# Editing a minibinder against a Clostridium MazG-like protein

The target is a MazG-like family protein from Clostridium.

Target sequence: MKKDNLNIMGDIKLIEEMKAQLLCIIGEFYLLLTKGSNVAKDAVLECISSAMIILYLLGEKLGYSYIQIDENTKEKIRIGILDDEEDKYGSSLNKLHSHLKDRV

Starting binder sequence: SWIRNLGEIYLKLAQAIEGVIDSGVPLSKETIEVLMALLEIILSEAERYLAYLENGPDNSDEVKEIIALFKKTRDKAIELLDRLEEIRKAQ

Structure prediction before any mutation:
């Protein structure tokens, strides 16, 4: 589906900003995690939720629906559970898969 | 402007990386490589926007401020790349 020509320049600028913001969030994770047990849990949660929001919005601007993103994420988790032969994640992938399946 | 926003975002990222280095926490080789890769992106982007802005026709005070912002960001990225290289060599 073609985007509206009037919005193409706006989307390009917004995509550039969101890409940079995502990198900034990665830097902030590294900084916050230097605090060890003194880490500000609220600040970590803000970084996590901000990254999730940006990833969904980027996906939308690149032509994916939120449903497409969620379905593809659940499939990747299912494949990851099957491929986790060294039990790297333990029960965490199963918990995440169940969480996303129950989400409205 | 959106270009100013980009410069401020890249500066904030460089400052977060500076904070990691200044924390004194031991950095793994993998962490050093990630931080250097982020700084290389900042450097490349800053140089691209500086070329665009300095070769453009606009000499307004706003554009001069944005140029200064990207120059500051570029210089910080170069400084931090040098610092991370010294840390890597000490390992």
């Amino acid at each position: 589906m073609k985007k509206d020509n009037l919005n193409i320049m706006g989307d390009i600028k917004l995509i550039e900003e969101m890409k940079a913001q995502l990198l900034c969030i990665i830097g902030e994770f590294y900084l916050l995690l230097t605090k060890g047990s003194n880490v500000a849990k609220d600040a970590v949660l803000e970084c996590i939720s901000s990254a999730m929001i940006i990833l969904y919005l980027l996906g939308e601007k690149l032509g994916y629906s939120y449903i497409q993103i969620d379905e593809n994420t659940k499939e990747k988790i299912r494949i990851g559970i099957l491929d986790d032969e060294e039990d790297k994640y333990g029960s965490s992938l199963n918990k995440l898969h169940s969480h996303l399946k129950d989400r409205v | 402007s959106w270009i100013r926003n980009l410069g401020e975002i890249y500066l904030k990222l460089a400052q977060a990386i500076e904070g990691v280095i200044d924390s004194g926490v031991p950095l793994s080789k993998e962490t050093i490589e990630v931080l250097m890769a982020l700084l290389e992106i900042i450097l490349s982007e800053a140089e691209r926007y500086l070329a665009y802005l300095e070769n453009g026709p606009d000499n307004s005070d706003e554009v001069k401020e944005i140029i200064a912002l990207f120059k500051k960001t570029r210089d910080k990225a170069i400084e931090l790349l040098d610092r991370l290289e010294e840390i890597r060599k000490a390992q």

Every structure and binding outcome here comes from a prediction of the interface, not from measurement.

## Step 1: L6Y/V20W

L6Y/V20W underperforms the starting design in silico. Both edits put large aromatic side chains on binder helix 1. Neither design can be placed reliably on the target, so contacts cannot explain the difference. The start remains the incumbent, the best design so far.

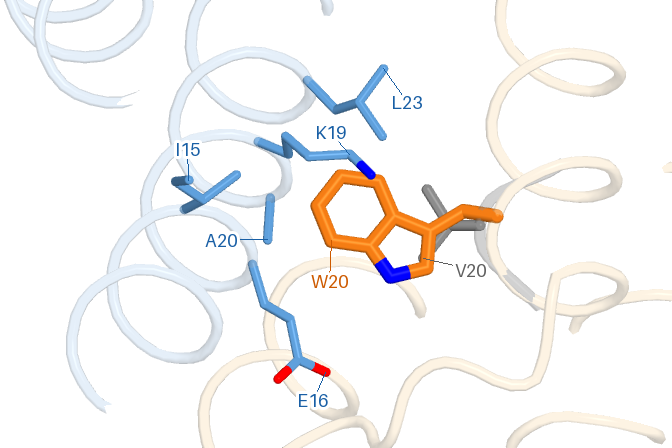
V20W near target I15, E16, K19, A20 and L23, with the old binder superimposed on the new pose, the old side chain gray, the new one orange and target residues blue. In every panel, a dashed line is a polar contact in that particular model; the text follows the consensus of the predictions, so the two can differ.

## Step 2: L13G

With L13G, predicted binding is far stronger. The binder now has a well-defined placement, in which G13 on helix 1 just grazes target C24. Glycine has no side chain, so a likely explanation is that leucine obstructs the close approach of the helices. L13G is carried forward.

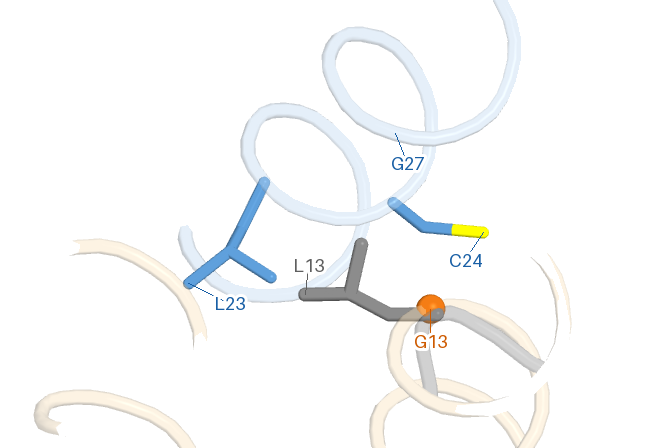
L13G with target L23, C24 and G27.

## Step 3: W2H/Y49N

W2H/Y49N is predicted to be neutral. At the start of helix 1, binder W2 rests against target K13, whereas H2 also touches and hydrogen-bonds to target E16 and E17. Binder N5 gains contact with E17 too. On helix 2, however, the shorter N49 loses the hydrogen bond from Y49 to target E16. Gains and losses may cancel, and the incumbent stays.

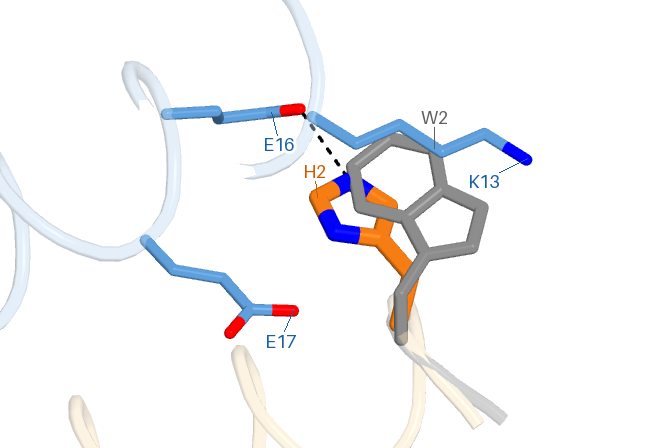
W2H with target K13, E16 and E17.

## Step 4: V34T/D82A

V34T/D82A performs about as well as the incumbent in silico and is not kept. On binder helix 2, threonine resembles valine in shape and preserves the contact with target Y30. Binder position 82, on helix 3, makes no lasting target contact as either residue.

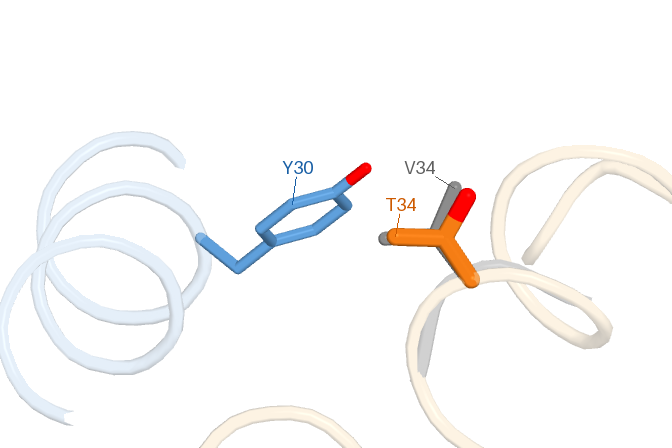
V34T beside target Y30.

## Step 5: W2F/I41V

W2F/I41V leaves predicted binding essentially unchanged. Binder F2 keeps the contact with target K13 and adds E16, while V41 on helix 2 still reaches target L23. Both sites appear to tolerate a smaller side chain of similar character. Neither edit is retained.

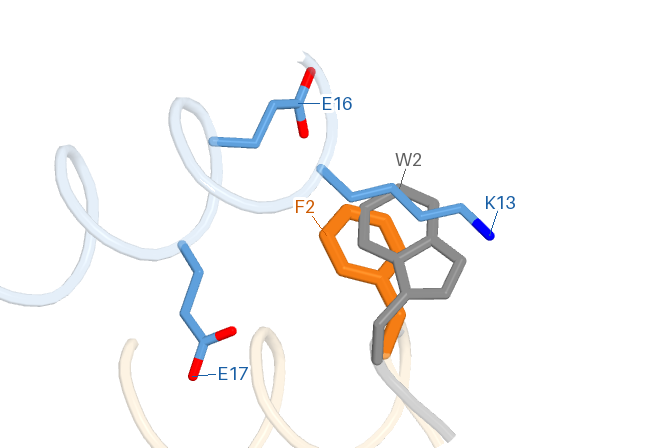
W2F with target K13, E16 and E17.

## Step 6: I9Y/A16H

I9Y/A16H outperforms the incumbent in silico and replaces it. On helix 1, binder I9 touches only target A20, whereas Y9 spreads across E17, A20, Q21 and C24. Binder H16 keeps alanine's contacts with target G27 and E28 and extends to C24 and L31.

Elsewhere, binder N5 gains packing and a hydrogen bond with target E17, while binder K12 loses its salt bridge to target E28. The broader coverage by the rings plausibly outweighs that loss, though neither edit can be credited alone.

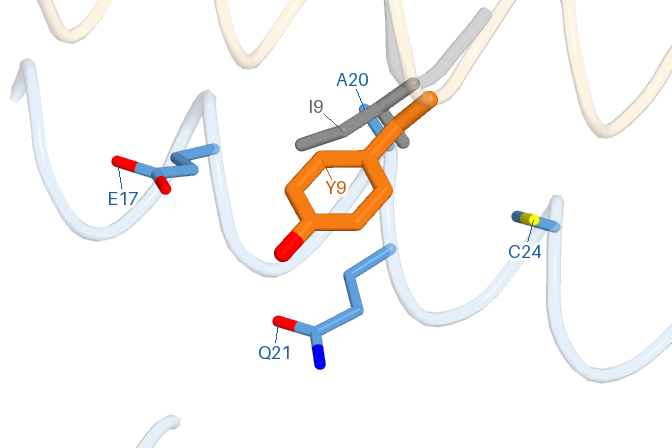
I9Y with target E17, A20, Q21 and C24.

## Step 7: L6V/H16Y

L6V/H16Y is predicted to be beneficial, and both edits enter the incumbent. Binder L6 touches target E16 and E17, while the smaller V6 touches only E17. Binder Y16 meets the same target residues as histidine: C24, G27, E28 and L31. Binder Y10 now reaches target L23, although binder R48 comes near the like-charged target K19.

Tyrosine may cover the surface over target G27 more fully, or valine may let helix 1 settle better. The pair does not separate these possibilities.

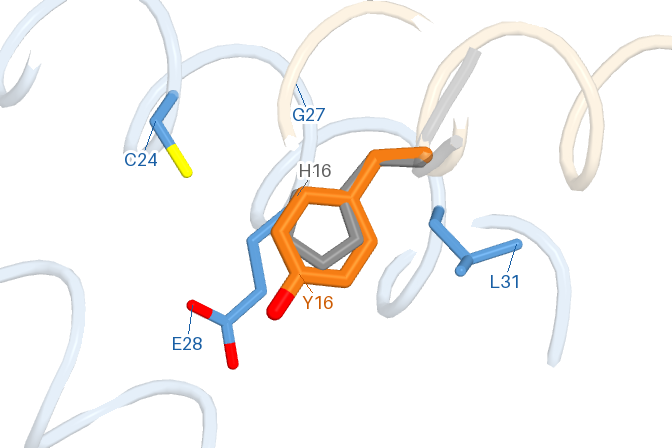
H16Y with target C24, G27, E28 and L31.

## Step 8: Y10L/S23E

Predicted binding is weaker with Y10L/S23E, so the incumbent stands. Binder Y10 spans target A20 and L23, but L10 reaches only A20. At the end of helix 1, binder E23 keeps serine's contact with target T34 and adds a salt bridge to target K35.

Meanwhile, binder L38 and I42 lose target L23, and binder V20 loses target T34. The new charge pair apparently cannot make up for the lost packing.

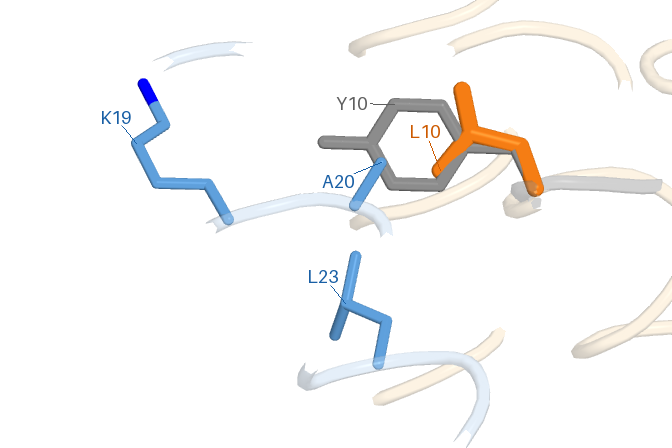
Y10L with target K19, A20 and L23.

## Step 9: V34A

V34A is neutral in silico and is not adopted. Binder V34 lies against target Y30, which alanine only brushes. Because this edit comes alone, it suggests that valine's contact contributes little.

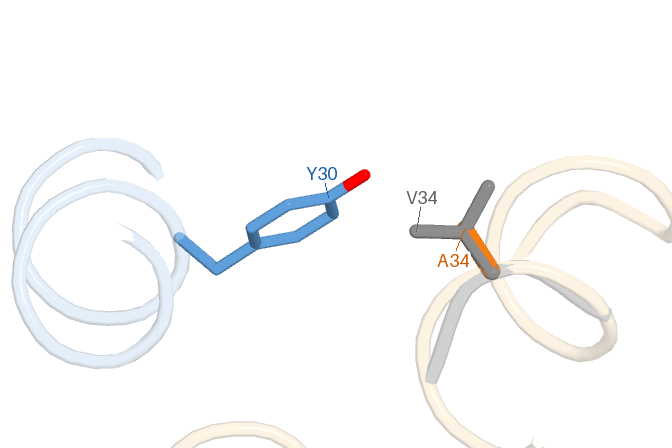
V34A beside target Y30.

## Step 10: Y9W

Y9W makes little difference to predicted binding. Binder W9 keeps tyrosine's contacts with target A20, Q21 and C24 but gives up E17, which binder W2 picks up. Either aromatic ring seems to suit this patch, and the incumbent retains Y9.

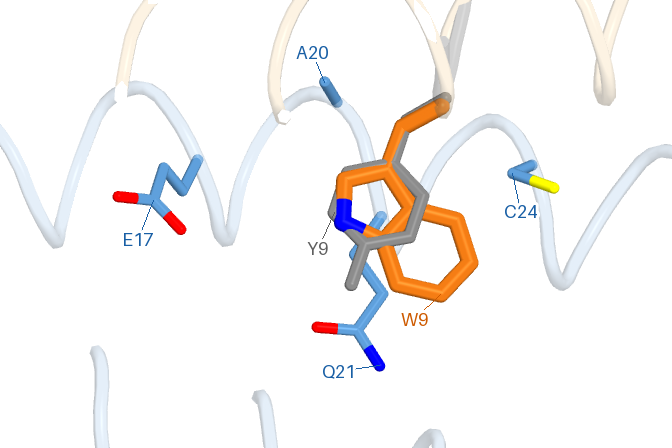
Y9W with target E17, A20, Q21 and C24.

## Step 11: W2E/Y9I

W2E/Y9I underperforms by a wide margin in silico and is dropped. Binder E2 still touches target K13 but loses tryptophan's contact with E16. Binder I9 meets the same target residues as Y9, yet binder N5 loses its packing and hydrogen bond with target E17.

Glutamate may be repelled by the acidic target E16 and E17, which would fit the tolerance of histidine and phenylalanine at binder position 2. Losing the ring at position 9 may also cost something.

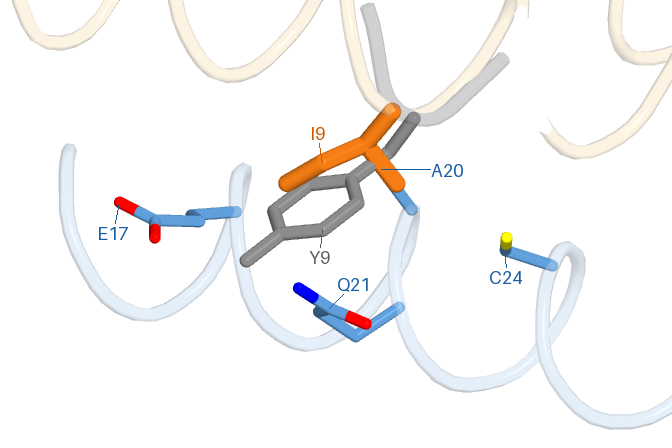
Y9I with target E17, A20, Q21 and C24.

## Step 12: Y16F

Y16F is predicted to be neutral. Without the hydroxyl, binder F16 still covers target C24, G27, E28 and L31, which suggests that the ring does the useful work. Y16 stays in the incumbent.

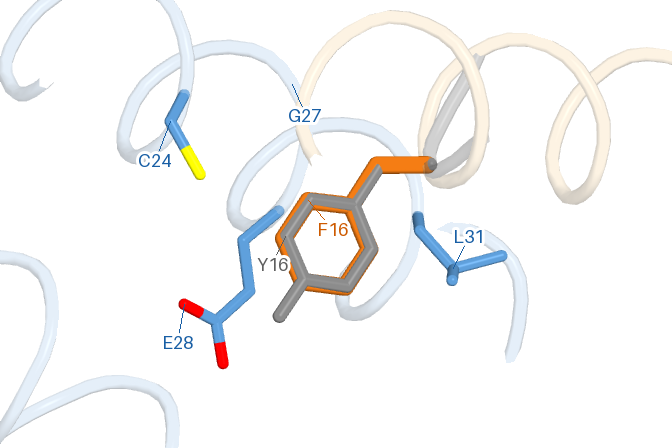
Y16F with target C24, G27, E28 and L31.

## Step 13: V6N/V34I

V6N/V34I is predicted to be strongly deleterious and is set aside. Binder V6 sits against target E17, whereas N6 only skims E16, E17 and A20. Binder I34 maintains the contact with target Y30. Binder Y49 loses its hydrogen bond to target E16, and binder R48 moves away from target K19.

A polar asparagine may pack poorly and unsettle this end of the interface. The tolerance of smaller residues at binder position 34 does not, however, rule out a cost from the larger isoleucine.

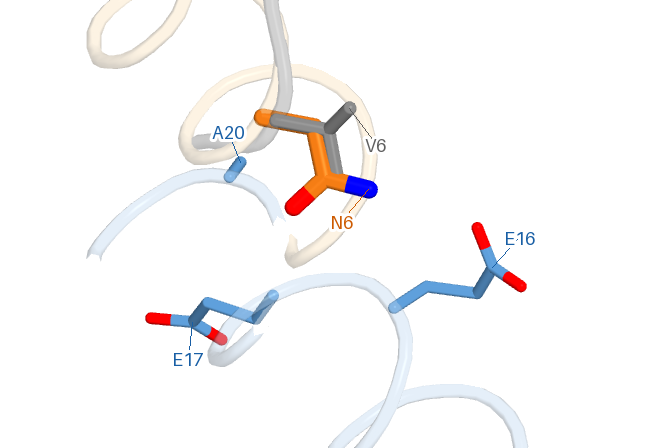
V6N with target E16, E17 and A20.

## Step 14: Y10L/L35I

Y10L/L35I underperforms in silico, leaving the incumbent in place. Binder L10 again keeps target A20 but loses L23, and binder I42 loses L23 as well. On helix 2, the β-branched I35 scarcely reaches target Y30, against which L35 packs. Both variants containing Y10L fare worse, hinting that packing around target L23 matters, though neither isolates the edit.

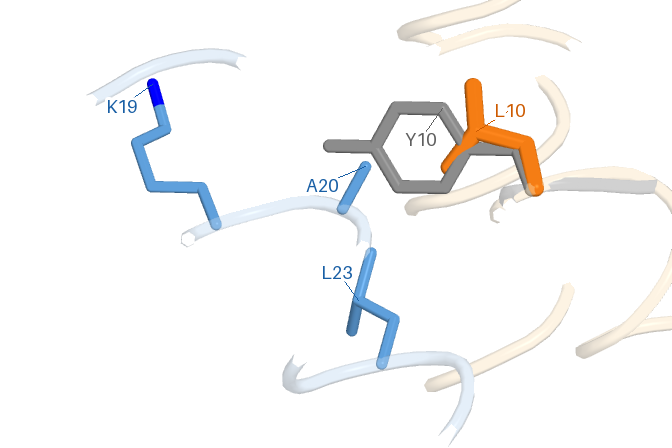
Y10L with target K19, A20 and L23.

## Step 15: V25T

With V25T, predicted binding is about the same. This binder loop position touches target T34 as either valine or threonine, so shape may matter more than polarity here. The edit is not carried forward.

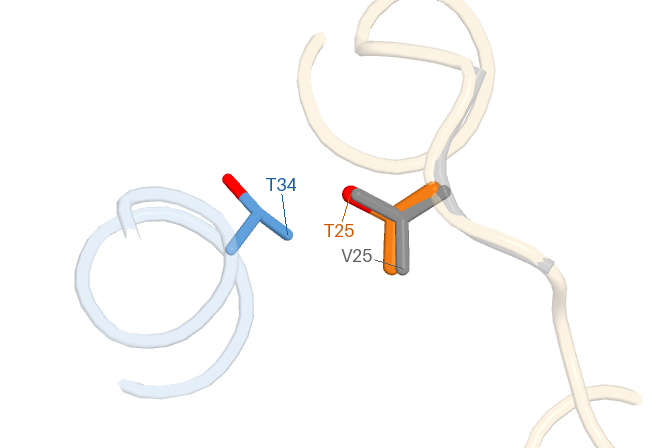
V25T beside target T34.

## Step 16: V20D/L35F

V20D/L35F is predicted to be deleterious and is not kept. On helix 1, binder V20 nestles against target Y30, L31 and T34, but D20 retains only T34. Binder F35 touches target Y30, as leucine does. A carboxylate probably suits this largely nonpolar patch poorly, although the bulkier F35 could contribute.

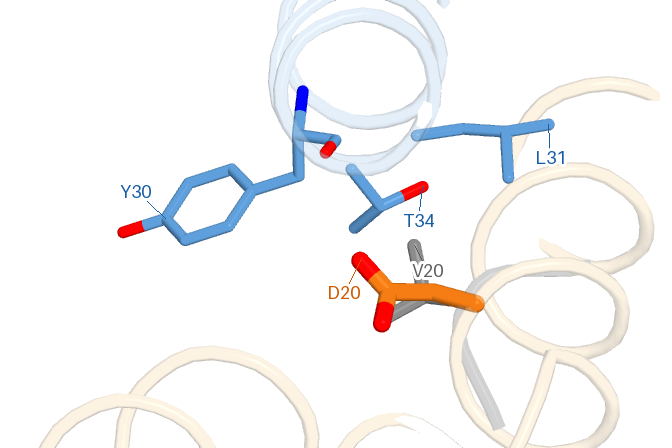
V20D with target Y30, L31 and T34.

## The final design and what the target favors

The best design overall is the incumbent from step 7. It carries L6V/I9Y/L13G/A16Y relative to the start, and its predicted binding is far stronger.

Final binder sequence: SWIRNVGEYYLKGAQYIEGVIDSGVPLSKETIEVLMALLEIILSEAERYLAYLENGPDNSDEVKEIIALFKKTRDKAIELLDRLEEIRKAQ

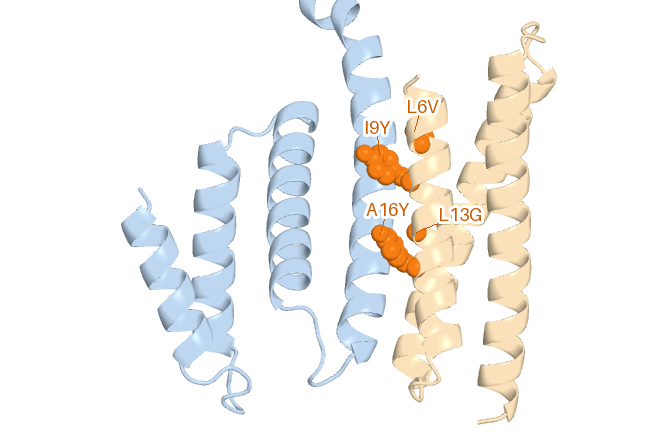
The final complex, with the target pale blue, the binder pale orange and side chains that differ from the start as orange spheres.

The predictions favor a binder whose helix 1 lies close along the target's helical surface from K13 to T34. The clearest preference is for glycine over leucine at binder position 13, next to target C24. Around it, the favored designs carry aromatic rings: tyrosine or tryptophan at position 9 over target A20, Q21 and C24, tyrosine at position 10 reaching target L23, and tyrosine or phenylalanine at position 16 over target G27 and L31. Compact nonpolar valines at binder positions 6 and 20 flank these rings.

Helix 2 supplies further nonpolar contacts, with binder L38, I41 and I42 against target L23 and binder L35 against target Y30. At the acidic end of the site, binder N5 hydrogen-bonds to target E17, while binder R48 and Y49 engage target E16. Binder position 25 tolerates threonine, and position 34 tolerates threonine or alanine.

The predictions argue against bulk at binder position 13. With less certainty, because the evidence comes from paired edits, they also disfavor acidic residues at positions 2 and 20, asparagine at position 6, and aliphatic replacements for the rings at positions 9 and 10.